Biochemist: The target is a MIP18 family-like domain-containing protein.

Target sequence: MLGVLAVTTKKAVLEVLKTVFDPEMPISILDLGLIYDIDVKGDLVHIKMTLTTPHCPMSAVIVKDVKQKIESIEGVNKADVELVWDPIWNHYMISKEVMGKTNHK

Starting nanobody: AVQLQASGGGFVQPGGSLRLSCAASGFTLSFYAVGWFRQAPGKEREFVSAISFLEDGTYYADSVKGRFTISRDNSKNTVYLQMNSLRAEDTATYYCAAGRVNDDYVRRAELYDYWGQGTQVTVSS

Predicted complex (target, then binder):
Amino acid sequence: MLGVLAVTTKKAVLEVLKTVFDPEMPISILDLGLIYDIDVKGDLVHIKMTLTTPHCPMSAVIVKDVKQKIESIEGVNKADVELVWDPIWNHYMISKEVMGKTNHK
Amino acid sequence: AVQLQASGGGFVQPGGSLRLSCAASGFTLSFYAVGWFRQAPGKEREFVSAISFLEDGTYYADSVKGRFTISRDNSKNTVYLQMNSLRAEDTATYYCAAGRVNDDYVRRAELYDYWGQGTQVTVSS
């Protein structure tokens, strides 16, 4: 019972992350496998995520977008977004279904 | 030093139980899918079980489904394989591995980046 709000909040965070897109690909950061951890503690959310390249010039924009969207979730007071660089992202982090959809282009 | 350490093997009678542990040092195991593979003498390595990162999806070979349970404890940087109702056929060296793969790829041993040394499980009748 005590974990029900955290599970509900985590689901809402996952849905929000589907709306944040990579600047180079029409694929959300969630579907790209860029989200490494979601930790919900009460009304605080901590995200650990990566980017496809370590020096992406859009990194601050993406981090800000993630933070703002998560903080818009009912019951979330603050979101912290931490960029992590180990392990390095690779394309096997993307589901076969999503890769199939992008192969039309 | 980046290492995976598989432990918890031993000798057990048929129908018995063992719990294997896969502990990581030098890297954050929760960022990886973790897979268990086994190899019996004269046989090819086979997939046993895996747990994905983030959402902790669990996957099992048909031969172990219902008897084995994989779990993750991120506070200990460790993955466990609870093995119940053990059979002679489960006798093998068990290896854990960590890989950067989506759920679709957890069965592909060649995609795992880090491998533990094996731990022997022997089920004697």

Structural biologist: All structures and binding changes here are computed predictions rather than measurements.

Biochemist: What does Y105D do in the nanobody's CDR3?

Structural biologist: It is predicted to be harmful. The tyrosine rests against target Y92 and K96, which a short, charged aspartate probably cannot cover. The candidate has no reliable modelled placement.

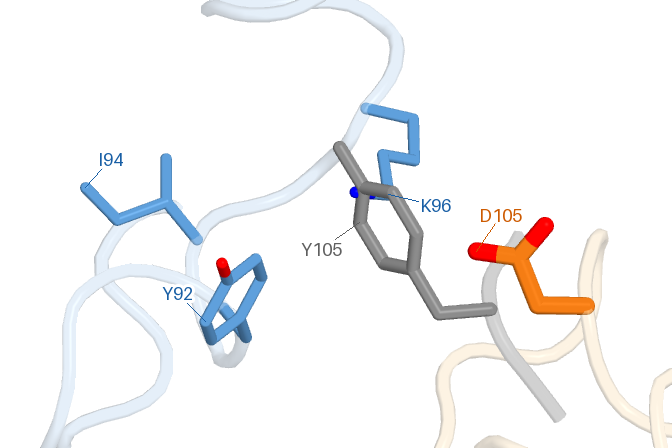
Y105D near target Y92, I94 and K96, with the old side chain gray, the new one orange and target residues blue. In every panel, a dashed line is a polar contact in that particular model; some don't hold up in repeat predictions, and the text doesn't count them.

Biochemist: And L54F, in CDR2?

Structural biologist: The calculation disfavors it. Leucine fits against target I35, D37 and I38, while its backbone hydrogen-bonds to target K10. A rigid ring may fit poorly there, though its position is uncertain.

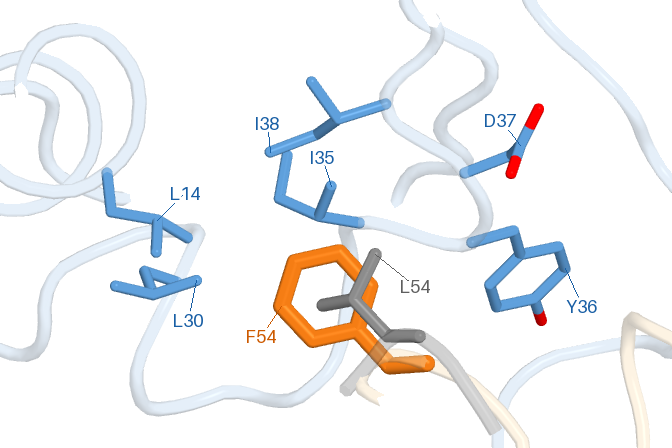
L54F beside target I35, D37 and I38.

Biochemist: What about L54N?

Structural biologist: That is strongly disfavored, and no dependable binding geometry emerges. Asparagine is close to leucine in size but polar, suggesting that hydrophobic contact with the two target isoleucines matters.

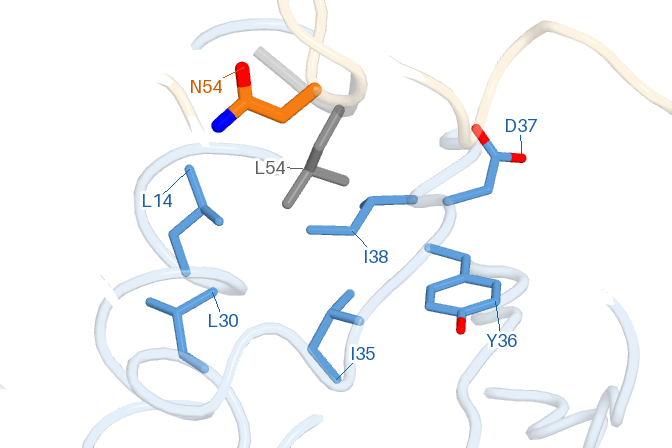
L54N overlaid on the template's pose, near target I35, D37 and I38.

Biochemist: How does L54M fare?

Structural biologist: It is predicted to be harmful. Of leucine's contacts, methionine keeps only target I38. New contacts from binder N102 and D104 to target M93 and S95 apparently do not compensate, so hydrophobicity alone seems insufficient.

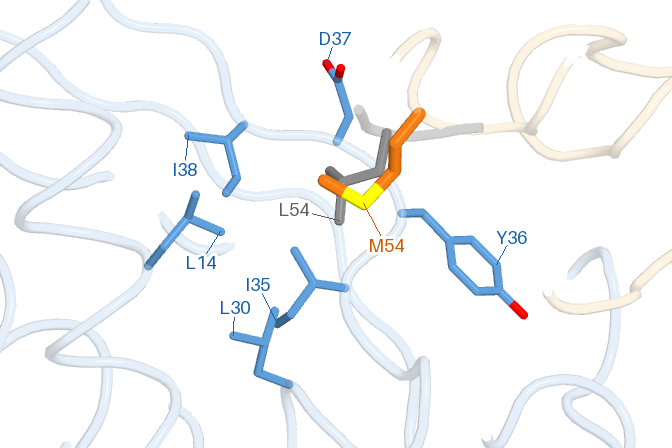
L54M beside target I35, D37 and I38.

Biochemist: What happens with F31S, in CDR1?

Structural biologist: The calculation disfavors this mutation. Phenylalanine spans target Y36, K48 and P87, whereas little serine reaches only P87, presumably leaving much of that patch uncovered.

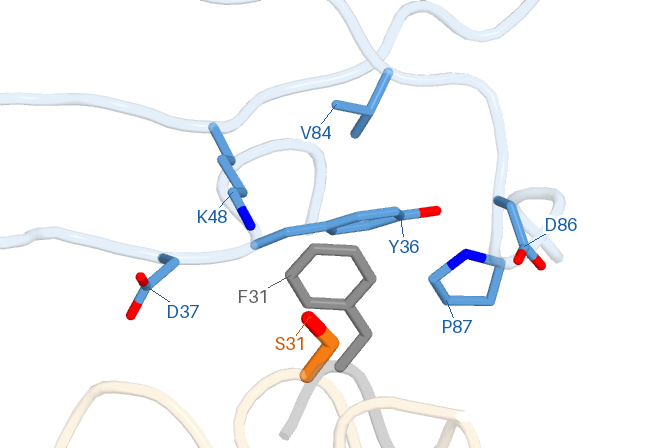
F31S near target Y36, K48 and P87.

Biochemist: And L54Y, back in CDR2?

Structural biologist: It is predicted to be very harmful. Tyrosine brings both bulk and a polar hydroxyl to where leucine meets target I35 and I38. Either could interfere, but the modelled complex is too uncertain to say.

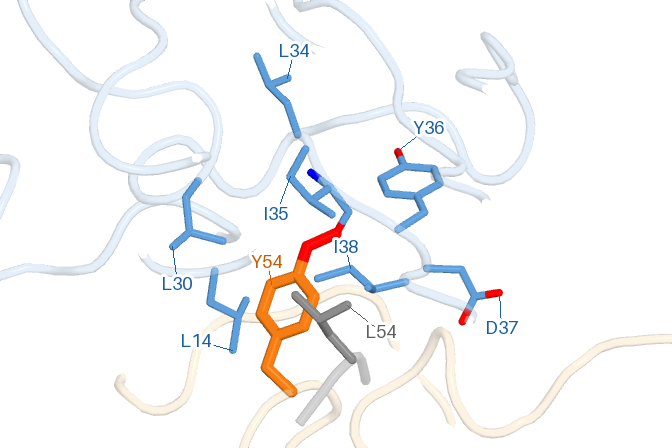
L54Y beside target I35, D37 and I38.

Biochemist: What does N102P do in CDR3?

Structural biologist: It is strongly disfavored. Asparagine lies against target M93, I94 and S95, and its backbone hydrogen-bonds to that of target Y92. Proline lacks an amide hydrogen and restricts the backbone, so it might disrupt this pairing. Its own contacts cannot be reliably assigned.

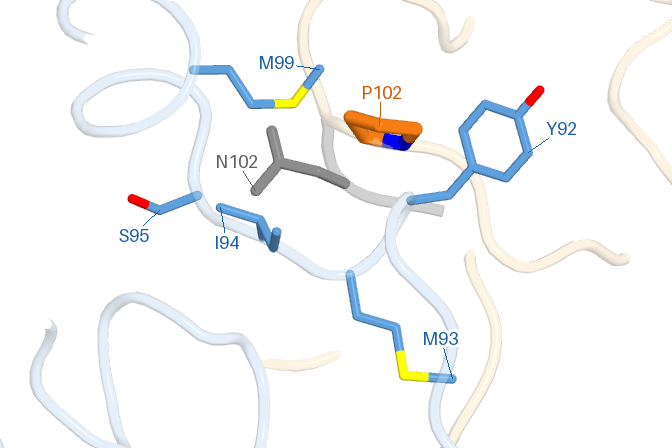
N102P near target Y92, M93, I94 and S95.

Biochemist: How about F31Y?

Structural biologist: That is predicted to be harmless, with no real gain. Tyrosine preserves the contacts with target Y36, K48 and P87, suggesting that the shared ring is what counts. Binder E55 also picks up target L14. The starting nanobody remains the template.

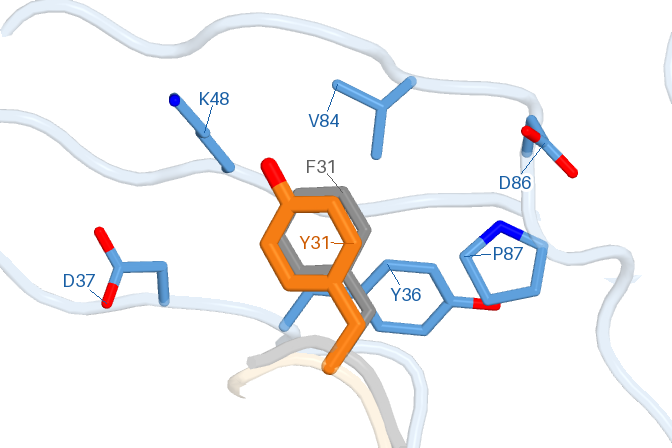
F31Y near target Y36, K48 and P87.

Biochemist: What about D104Y, in CDR3?

Structural biologist: The calculation favors it, and this candidate becomes the template. Aspartate touches target K96 and hydrogen-bonds to its backbone. Tyrosine gives up that bond but lies against both K96 and target M99, possibly burying more nonpolar surface. Elsewhere, binder F53 gains target G33, while binder Y105 loses K96.

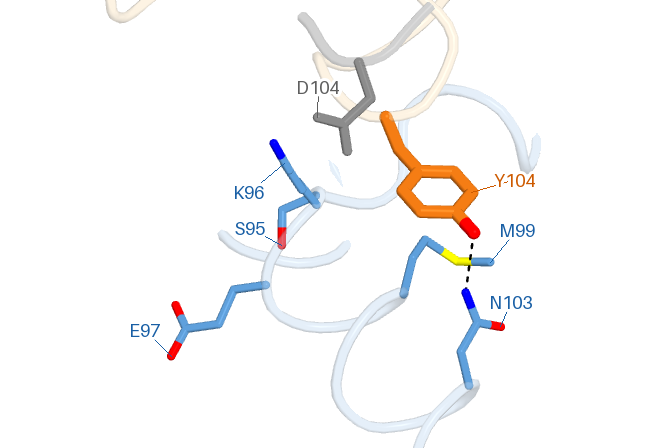
D104Y near target S95, K96 and M99.

Biochemist: And R100S, in the same loop?

Structural biologist: It is predicted to be helpful and joins D104Y in the template. Serine keeps arginine's contacts with target P87 and M93 and its backbone hydrogen bond to target N90, losing a bond to the backbone of target I88. Binder Y32 gains a hydrogen bond to target D86 and binder V101 meets target Y92, although binder N102 leaves target I94. A smaller side chain may let the neighboring loops settle more comfortably.

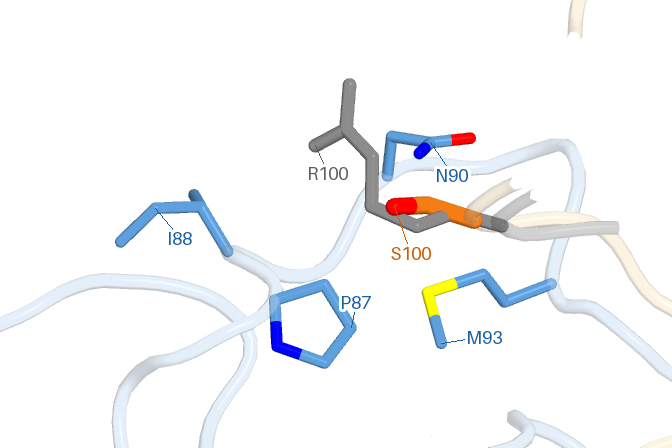
R100S near target P87, I88, N90 and M93.

Biochemist: What does the reversal Y104D do?

Structural biologist: It is predicted to be harmless, and the template keeps tyrosine. That tyrosine touches target K96 and M99 and now hydrogen-bonds to target N103. Aspartate instead touches target S95 and K96 and bonds to the K96 backbone, with several contacts shifting elsewhere. Tyrosine's earlier advantage may therefore depend on which residue occupies binder position 100.

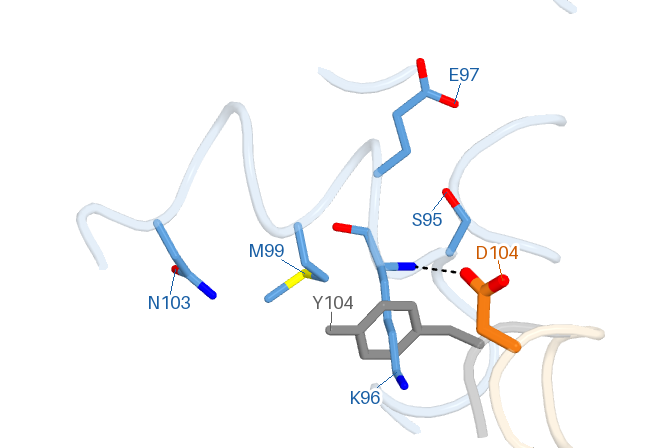
Y104D near target S95, K96, M99 and N103.

Biochemist: How does V101W, also in CDR3, come out?

Structural biologist: The calculation strongly disfavors it. Valine sits against target Y92, and the much larger tryptophan may crowd the loop, though there is no trustworthy structure to confirm that.

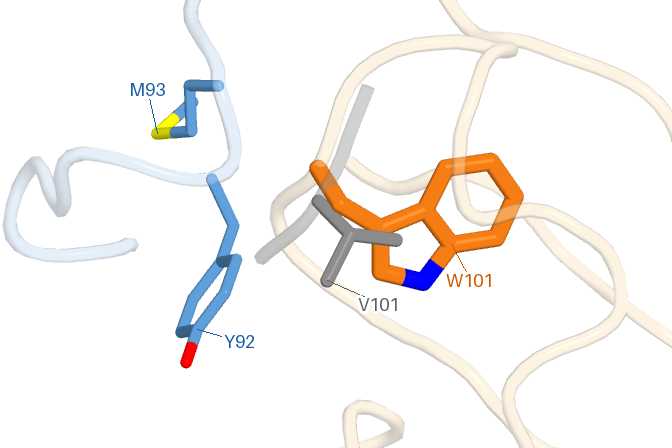
V101W beside target Y92 and M93.

Biochemist: And L111I, further along CDR3?

Structural biologist: It is predicted to be very harmful. Both isomers touch target Y92. Binder N102 and D103 lose hydrogen bonds to the backbones of target M93 and K96, and binder F53 loses target G33, while N102 gains packing and a hydrogen bond with target I94. Branching nearer the backbone might shift the loop, but these contacts do not clearly explain so large an effect.

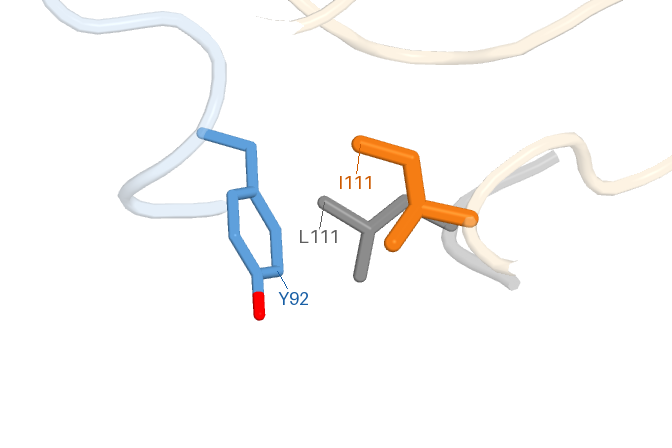
L111I beside target Y92.

Biochemist: What about N102E?

Structural biologist: That is strongly disfavored, with no convincing bound arrangement. In this template, asparagine pairs backbones with target Y92, hydrogen-bonds to the backbone of target M93, and touches M93 and target S95. Glutamate's charged side chain cannot donate hydrogen bonds, which may suit it poorly to nearby backbone carbonyls.

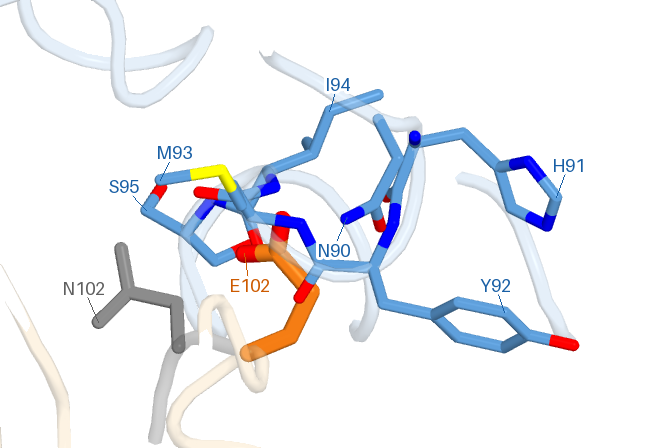
N102E overlaid on the template's pose, near target Y92, M93 and S95.

Biochemist: And N102R?

Structural biologist: It is disfavored, though less severely. Arginine keeps those contacts and adds hydrogen bonds to the backbones of target L30 and D31. However, binder F53, V101 and Y104 lose target G33, Y92 and M99, respectively. Accommodating the long side chain may cost more than the extra bonds return.

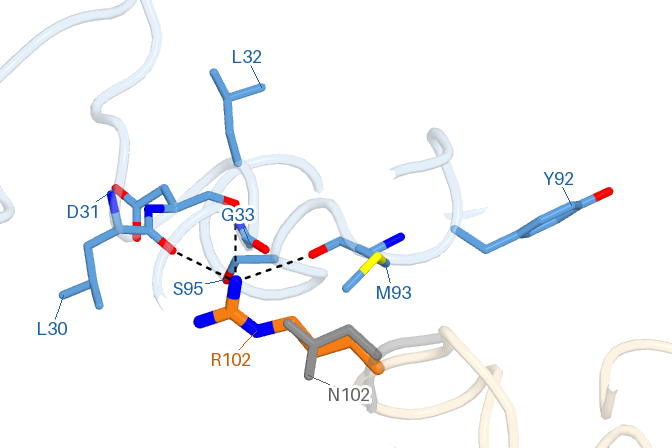
N102R near target L30, D31, Y92 and M93.

Biochemist: What does Y104A do?

Structural biologist: The calculation treats it as neutral, so the template stands. Alanine still touches target K96 but loses target M99 and N103, and binder N102 loses target S95. As with the return to aspartate, the ring looks dispensable in this background.

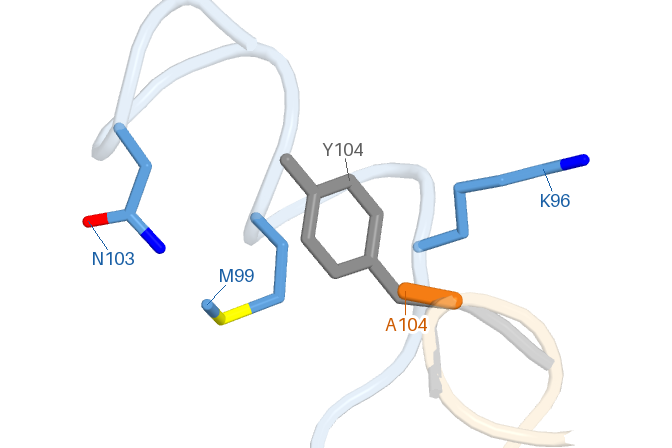
Y104A near target K96, M99 and N103.

Biochemist: How about F31W, in CDR1?

Structural biologist: It is predicted to be very harmful. Target Y36, K48 and P87 accept phenylalanine or tyrosine, so tryptophan's double ring may be too large. That remains an inference, because this candidate cannot be placed with confidence.

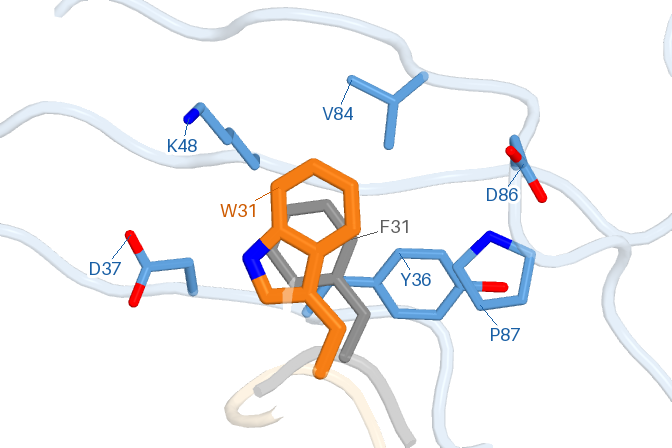
F31W near target Y36, K48 and P87.

Biochemist: Which design is best overall?

Structural biologist: The template carrying D104Y and R100S. The calculation strongly favors it over the starting nanobody and models its interface with confidence.

Final sequence: AVQLQASGGGFVQPGGSLRLSCAASGFTLSFYAVGWFRQAPGKEREFVSAISFLEDGTYYADSVKGRFTISRDNSKNTVYLQMNSLRAEDTATYYCAAGSVNDYYVRRAELYDYWGQGTQVTVSS

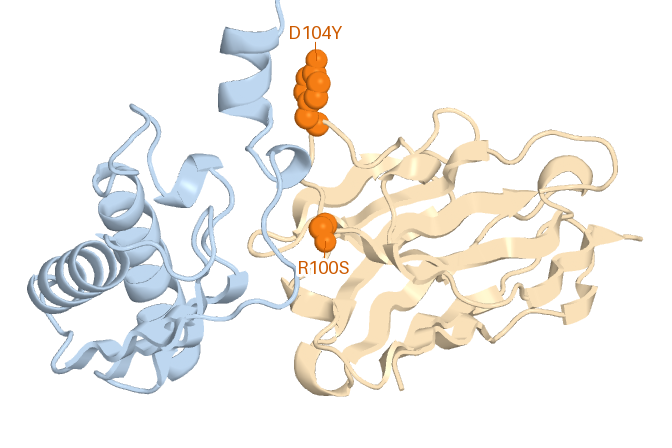
The final complex, with the target pale blue, the binder pale orange and the side chains from R100S and D104Y as orange spheres.

Biochemist: What does this target want from a binder?

Structural biologist: The predictions favor closely fitted side chains across all three loops. In CDR1, position 31 suits a single aromatic ring, phenylalanine or tyrosine, against target Y36, K48 and P87. In CDR2, leucine at 54 is preferred against target I35, D37 and I38 over aromatic rings, asparagine or methionine.

In CDR3, they favor binder V101, Y105 and L111 around target Y92, compact N102 hydrogen-bonding along the target backbone, and serine over arginine at 100. With that serine present, position 104 accepts tyrosine, aspartate or alanine.

They argue against tryptophan at 31 or 101, serine at 31, aspartate at 105, isoleucine at 111, and proline, glutamate or arginine at 102. Preserving the fit of the loops appears to matter more than adding bulk or hydrogen bonds.